The binder covers a mixed surface on antitermination protein NusG from Bacteroidota: a largely hydrophobic stretch of helix, the polar loop after it, and neighbouring strands and loops with some positive charges. It meets this surface mainly with two helices. All structures and changes in binding described here are computed predictions, and none has been measured.

Target sequence: MITNKTPLWYAVHVMPRWEKKVYTALLEQHIETYAPLQKRLKQWSDRKKWVEEPVIRSYVFVKITRKEYFPVLNTNGTLRFVSFEGKPAYIREEQITILRNLIEQNIEIEITTERFEPGDKVEIASGPLIGLKGELIRHNSSKKVLIRLDNMNESFLVTISPSLLTSSNG

Starting binder, 70 residues: SNFDLDDLTAEEFKQLMEAYFKKKLKYIEERLGKGDDDEELKEAKKQLKEGYEDFQRFWKDFQEEEDDDD

Computed backbone of the complex, before any changes:
């Protein structure tokens, strides 16, 4: 159940390709919101072009109490709060901070509902993402860092060189 | 524009919310019917329907909490 007192972060499913529209509409209602978009340099024929793409398609994040539950659902383009056991699942503030840092550093992120066996606990030992914790797993013939979202079926897969990782005491 | 619809009865507000869910569903179904038959729109339809079920459960809990205030 969404709390009545302290605002917490929640993920909201939105219409595909409506991430910016929903983000803007929520801000106009004075709802704290985050839409994880990245500018990517794409190869077009004989030129490169900057394109802004959602890192996590069809999601927007909101920091709300129960007061905002109905306003969020009444916003054009919103579909559903991401839920665990039939109730909106909150996301820890530090996980939102991690997403912001990954986006700002233009790190490749993939959201998945795929299940993984527990991997070795690791931590980024250097660089702009120093201190980020996750599990080292093998996915599609490459090693990736898995970040499990609390109370959600979704996880983030982050592509990072294993040489930047150290064992984490978890 | 905010959650400031205090002049509505609880039942009127619930009906407004249900109308909004139906409007969103109609939009998705119209796009799917126009041959815009991609997996993302089908997933969006699924999420909207599940969101409506979540709303019905939340509404029941919301009503109980409002009645339980001091």
């Amino acid at each position: 159940m969404i709390t009545n007192k302290t605002p917490l972060w929640y993920a909201v499913h939105v219409m595909p390709r409506w991430e910016k529209k929903v983000y803007t509409a929520l801000l106009e209602q004075h709802i704290e919101t985050y839409a994880p978009l990245q500018k990517r340099l794409k190869q077009w024929s004989d030129r490169k072009k900057w394109v802004e793409e959602p890192v996590i398609r069809s999601y927007v994040f909101v920091k709300i109490t129960r007061k905002e539950y109905f306003p969020v659902l009444n916003t054009n383009g919103t579909l559903r709060f991401v839920s665990f056991e039939g109730k909106p699942a909150y996301i820890r503030e530090e996980q939102i901070t991690i997403l912001r840092n990954l986006i700002e550093q233009n790190i490749e992120i993939e959201i998945t509902t795929e299940r993984f066996e527990p991997g070795d606990k690791v931590e980024i030992a250097s660089g702009p993402l120093i201190g980020l914790k996750g599990e080292l797993i093998r996915h599609n013939s490459s090693k990736k860092v898995l970040i499990r979202l609390d109370n959600m079926n979704e996880s983030f897969l982050v592509t990072i060189s294993p040489s930047l990782l150290t064992s984490s005491n978890g | 524009s905010n959650f400031d619809l205090d002049d509505l009865t609880a039942e009127e507000f619930k009906q407004l919310m249900e109308a909004y869910f139906k409007k969103k569903l109609k939009y998705i179904e119209e796009r799917l019917g126009k041959g815009d038959d991609d997996e993302e729109l089908k997933e969006a339809k699924k999420q909207l329907k599940e969101g409506y079920e979540d709303f019905q459960r939340f509404w029941k809990d919301f009503q109980e909490e409002e009645d339980d205030d001091d």

Every swap is made in the binder, and each candidate is built from the best design so far and compared with it.

What does E40D, which shortens an acidic side chain in the second helix, do to the starting design?

Result: Predicted binding hardly changes, and the starting design stays. Aspartate still rests against target P16 but loses glutamate's salt bridges to target R17 and R57. Some aromatic contacts farther along the helix also fade, while binder L41 joins in at P16. Those salt bridges appear dispensable.

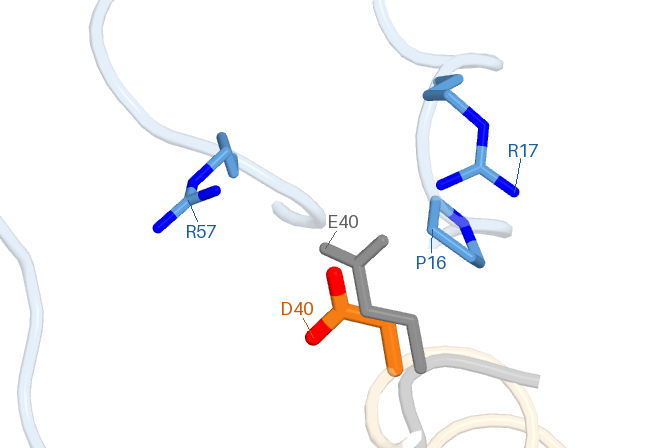
E40D beside target P16, R17 and R57, with the old side chain gray, the new one orange and target residues blue. Dashes in these pictures mark polar contacts in a single prediction; the description keeps to bonds found in a majority of the models.

How does Y20K, a lysine in place of a ring in the first helix, fare?

Result: The swap is predicted to strengthen binding, and this becomes the best design so far. Lysine keeps tyrosine's contact with target N74 and adds a hydrogen bond to target N76. A flexible chain with a donor at its tip probably suits this polar loop. Binder R31 also no longer lies close to the like charge of target R17.

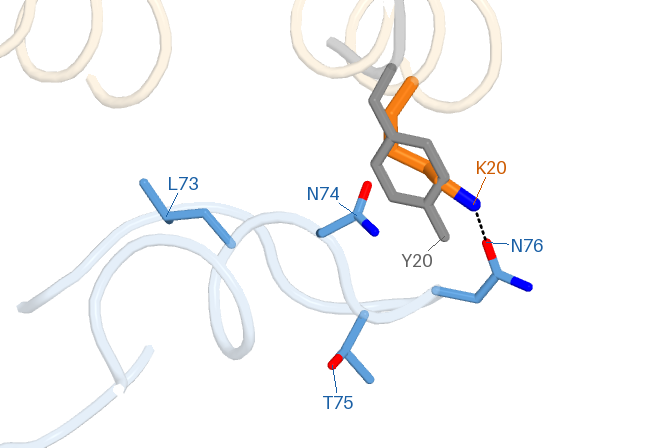
Y20K with target L73, N74, T75 and N76.

What if K20Q in the first helix and R57Q in the second replace two positive charges?

Result: The candidate is predicted to bind about as well, and neither swap is kept. Glutamine 20 preserves the contacts with target N74 and N76 and adds a hydrogen bond to the N74 backbone, suggesting that the charge is optional. Binder position 57 gives up only a glancing contact with target G86.

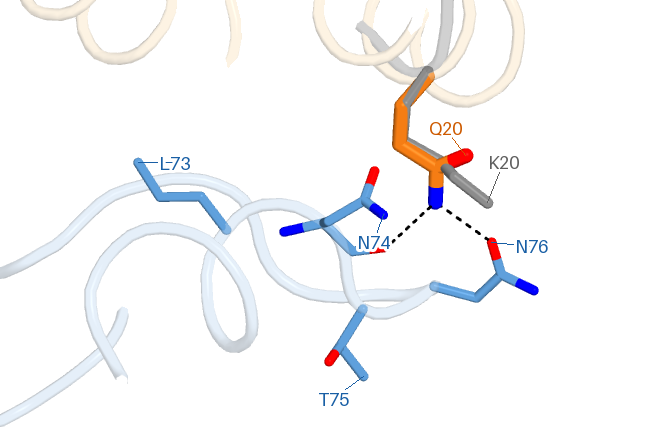
K20Q with target L73, N74, T75 and N76.

Does F62Y, adding a hydroxyl late in the second helix, make a difference?

Result: Predicted binding stays level, so the phenylalanine remains. It has no lasting target contact in the current model, whereas tyrosine lies against target R66 and F70. That added contact brings no evident gain.

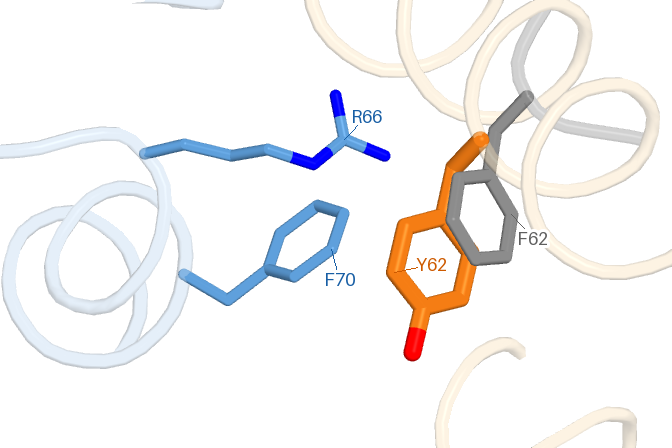
F62Y with target R66 and F70.

What comes of pairing F13L in the first helix with D61Q in the second?

Result: This candidate is predicted to bind more tightly, and both swaps are carried forward. Leucine keeps the ring's contact with target F70, and glutamine reaches target M1, which aspartate was not holding steadily. Binder L5 also settles against target F70 and P71, and binder K20 bonds to the target N74 backbone. The smaller leucine may let its neighbours fit more closely, but neither swap is tested alone.

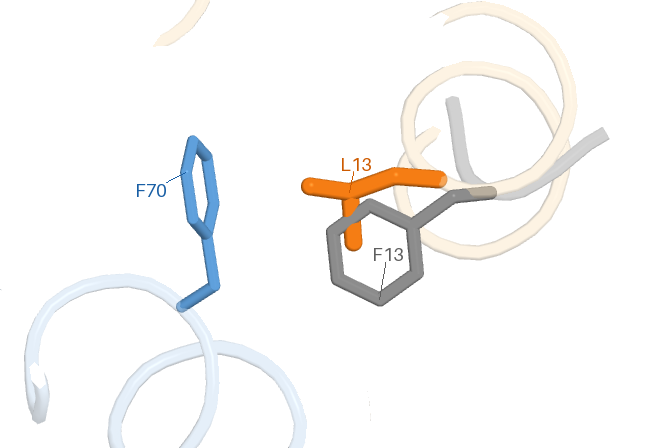
F13L with target F70.

How do L16F and K24G, both in the first helix, affect the design?

Result: Together they are predicted to weaken binding, and both are dropped. Phenylalanine meets target N74 more fully than leucine does. Glycine, however, loses lysine's hydrogen bonds to the backbone of target L73, T75 and T78 and to the T78 side chain. Binder K20 shifts toward L73 and T78, giving up its bonds to N74 and N76. The lost lysine is a likely cause, and glycine can also loosen a helix, though L16F may contribute.

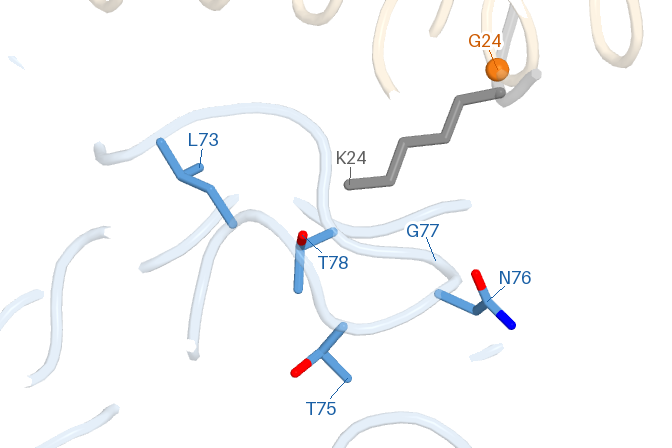
K24G with target L73, T75, N76, G77 and T78.

What happens when E50Q removes a charge from the middle of the second helix?

Result: No clear change in binding is predicted, and E50 stays. Glutamine still leans on target R80 but cannot form the salt bridge. Binder D54 also pairs with R80, and new salt bridges from binder D38 and E40 to target R17 may offset the loss.

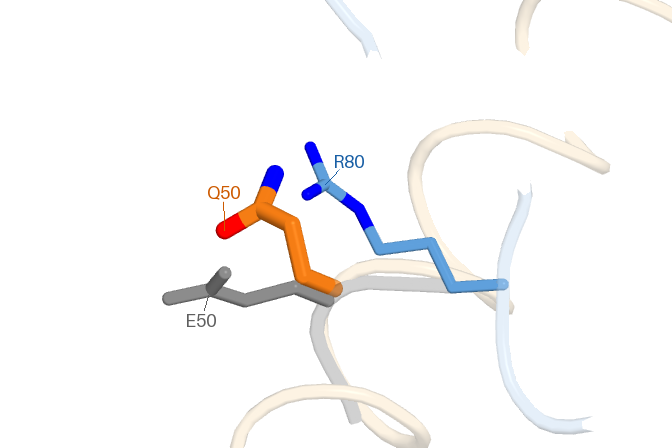
E50Q with target R80.

What about L5F, an aromatic ring in the binder's opening loop?

Result: The prediction is for similar binding, so L5 remains. The ring keeps leucine's contacts with target F70 and P71 and extends to N74. Leucine seems to cover enough of this hydrophobic patch already.

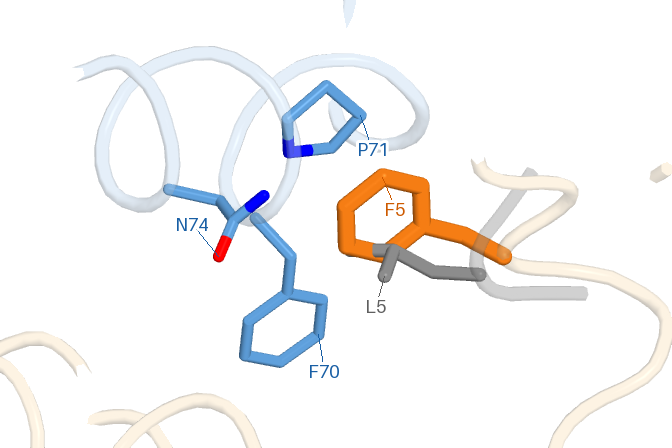
L5F with target F70, P71 and N74.

What follows when K20Y restores the first helix's tyrosine and F62V shrinks a side chain in the second?

Result: The candidate is predicted to bind more weakly and is set aside. Tyrosine lies along target N74, T75 and N76 and bonds to the loop's backbone, but lacks lysine's bond to the N76 side chain. Valine loses the contact that F62 now makes with target F70. The outcome agrees with the earlier preference for lysine over tyrosine, although either swap could be responsible.

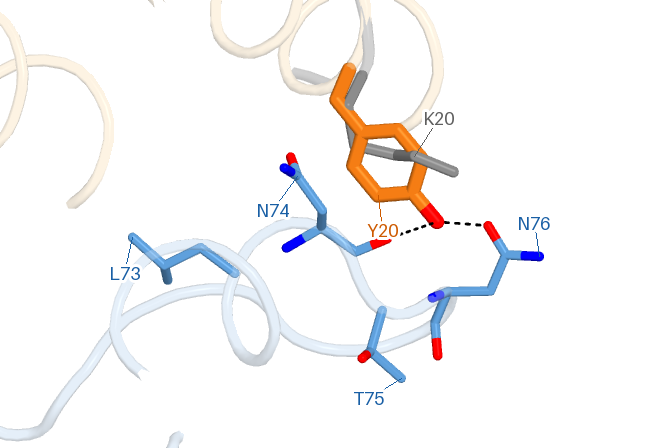
K20Y with target L73, N74, T75 and N76.

How does flexible methionine do in the opening loop, as L5M?

Result: Binding is predicted to be much the same, and leucine stays. Like phenylalanine, methionine touches target N74 as well as F70 and P71. Elsewhere, binder K20 loses its bond to the N74 backbone and binder E40 pairs with target R17. Position 5 appears to accept varied hydrophobic shapes.

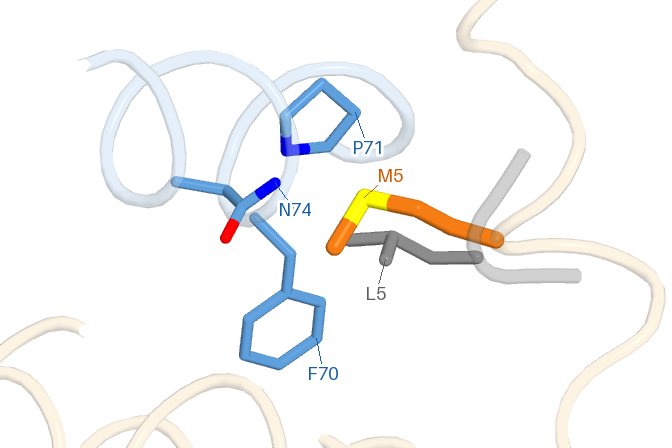
L5M with target F70, P71 and N74.

Does F3Y, near the start of the same loop, change anything?

Result: The swap is predicted to be roughly neutral and is not kept. Phenylalanine only brushes target Q29 and N74, and tyrosine finds no regular partner, so little seems to be at stake here.

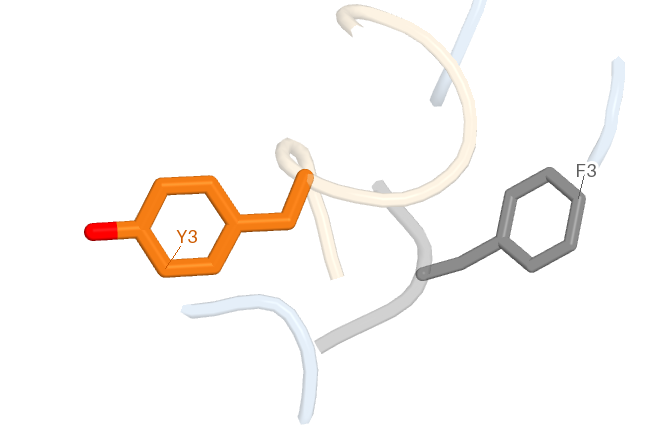
F3Y, with the old binder laid onto the new pose and no target residue close enough to draw.

What do E40N and F58M, far apart along the second helix, do together?

Result: They leave predicted binding about where it was, and neither is adopted. Asparagine stays against target P16 without the salt bridge to target R57. Methionine keeps the ring's contact with target Y69 and trades M1 and F70 for P88. Binder F62 gains contacts with target R66 and Y69, perhaps compensating.

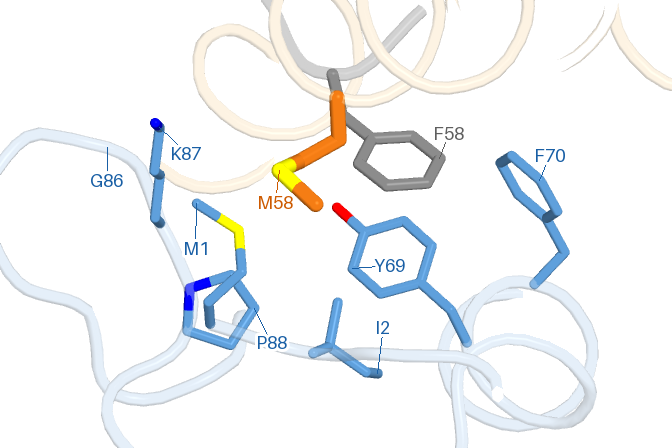
F58M with target M1, I2, Y69, F70, G86, K87 and P88.

And leucine in each helix, through M17L and R57L?

Result: Little difference in binding is predicted, so the best design so far stands. Leucine 17 meets target F70, L73 and N74 just as methionine does, as might be expected of a similarly sized hydrophobic group. Binder position 57 again loses only its faint touch on target G86.

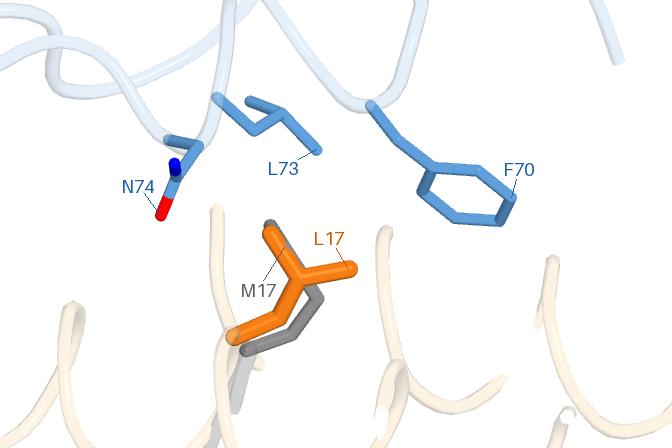
M17L with target F70, L73 and N74.

How does the design respond to K20R in the first helix with Q61E in the second?

Result: Predicted binding holds steady, and the swaps are not retained. Arginine keeps lysine's contacts with target N74 and N76 and adds a bond to the N74 side chain. Glutamate rests on target M1 as glutamine does, so reach may matter more than charge there.

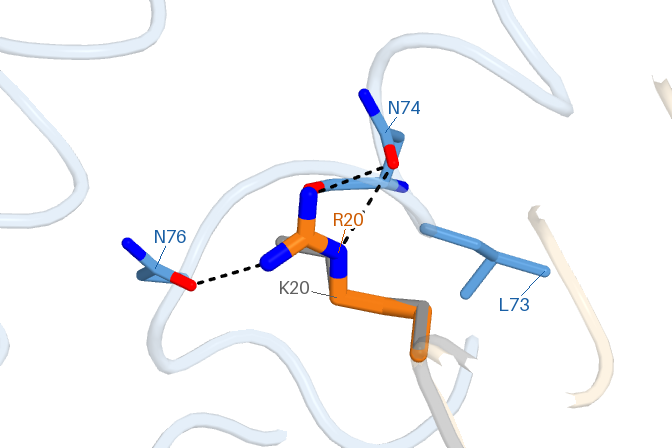
K20R with target L73, N74 and N76.

What does E65Y do at the far end of the second helix?

Result: It is predicted neither to strengthen nor to weaken binding appreciably, and E65 stays. The salt bridge to target R66 gives way to a grazing contact. At the rim of the interface, competition from water probably makes that charge pair worth little.

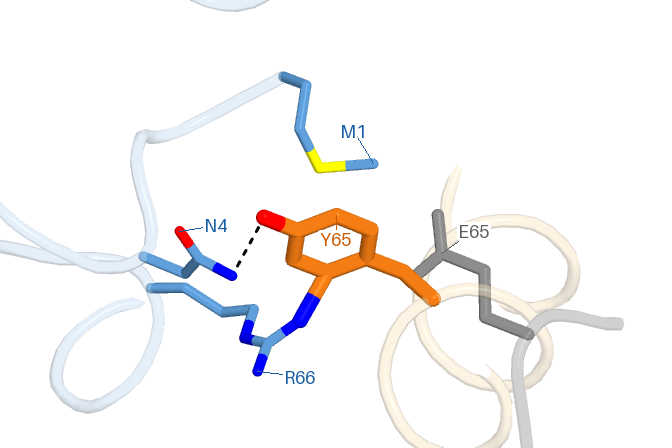
E65Y with target M1, N4 and R66.

What if K24N in the first helix and E40Q in the second put amides in place of charges?

Result: Weaker binding is predicted, and the candidate is discarded. Asparagine touches target M15 but keeps only the T78 backbone bond from lysine's network. Glutamine stays on target P16 and loses the salt bridge to target R57. Binder K20 loses its bond to the target N74 backbone, and new contacts, including a hydrogen bond from binder Y27 to target W18, do not make up the difference. Since other swaps at 40 shed that salt bridge without clear cost, the shortened side chain at 24 is the likelier cause.

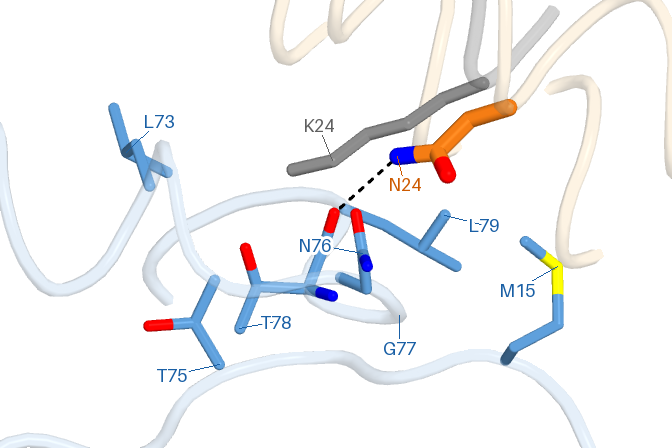
K24N with target M15, L73, T75, N76, G77, T78 and L79.

The best design overall carries F13L, Y20K and D61Q. It is predicted to bind far more tightly than the starting design, and its interface is modelled with confidence.

Final binder: SNFDLDDLTAEELKQLMEAKFKKKLKYIEERLGKGDDDEELKEAKKQLKEGYEDFQRFWKQFQEEEDDDD

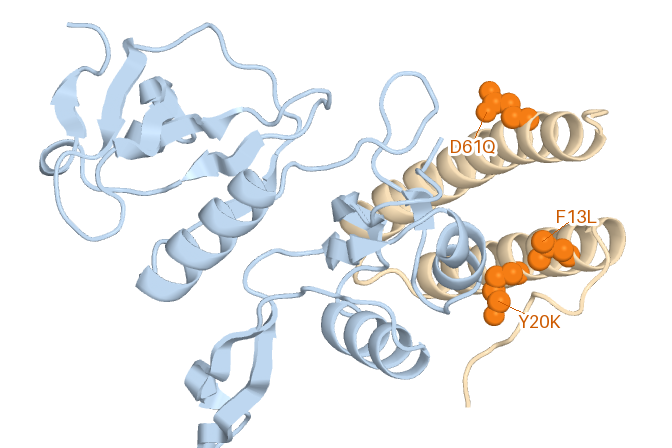
The final complex, with the target pale blue, the binder pale orange and side chains that differ from the start shown as orange spheres.

For this target, the predictions favor long hydrogen-bond donors facing the loop from L73 to T78. Binder position 24 appears to need lysine, whose tip reaches the backbone there. Binder position 20 does well with lysine against target N74 and N76, and glutamine or arginine looks comparable.

They also favor hydrophobic cover around target F70, supplied by binder L5, L13, M17, F55, F58, W59 and F62, with glutamine or glutamate at 61 reaching target M1. Leucine is enough at 5 and 13, and methionine is tolerated at 5 and 58.

The rest of the modelled interface is untested by swaps: binder Y27 and I28 lie over target M15, binder Q47 and L48 meet target L79, Q47 bonds to target H13 and R80, and binder D54 pairs with R80. The salt bridges from binder positions 40, 50 and 65 each look expendable, and extra contacts alone seldom improve predicted binding. The predictions caution against shortening K24, returning to tyrosine at 20 and, less certainly, shrinking F62 to valine.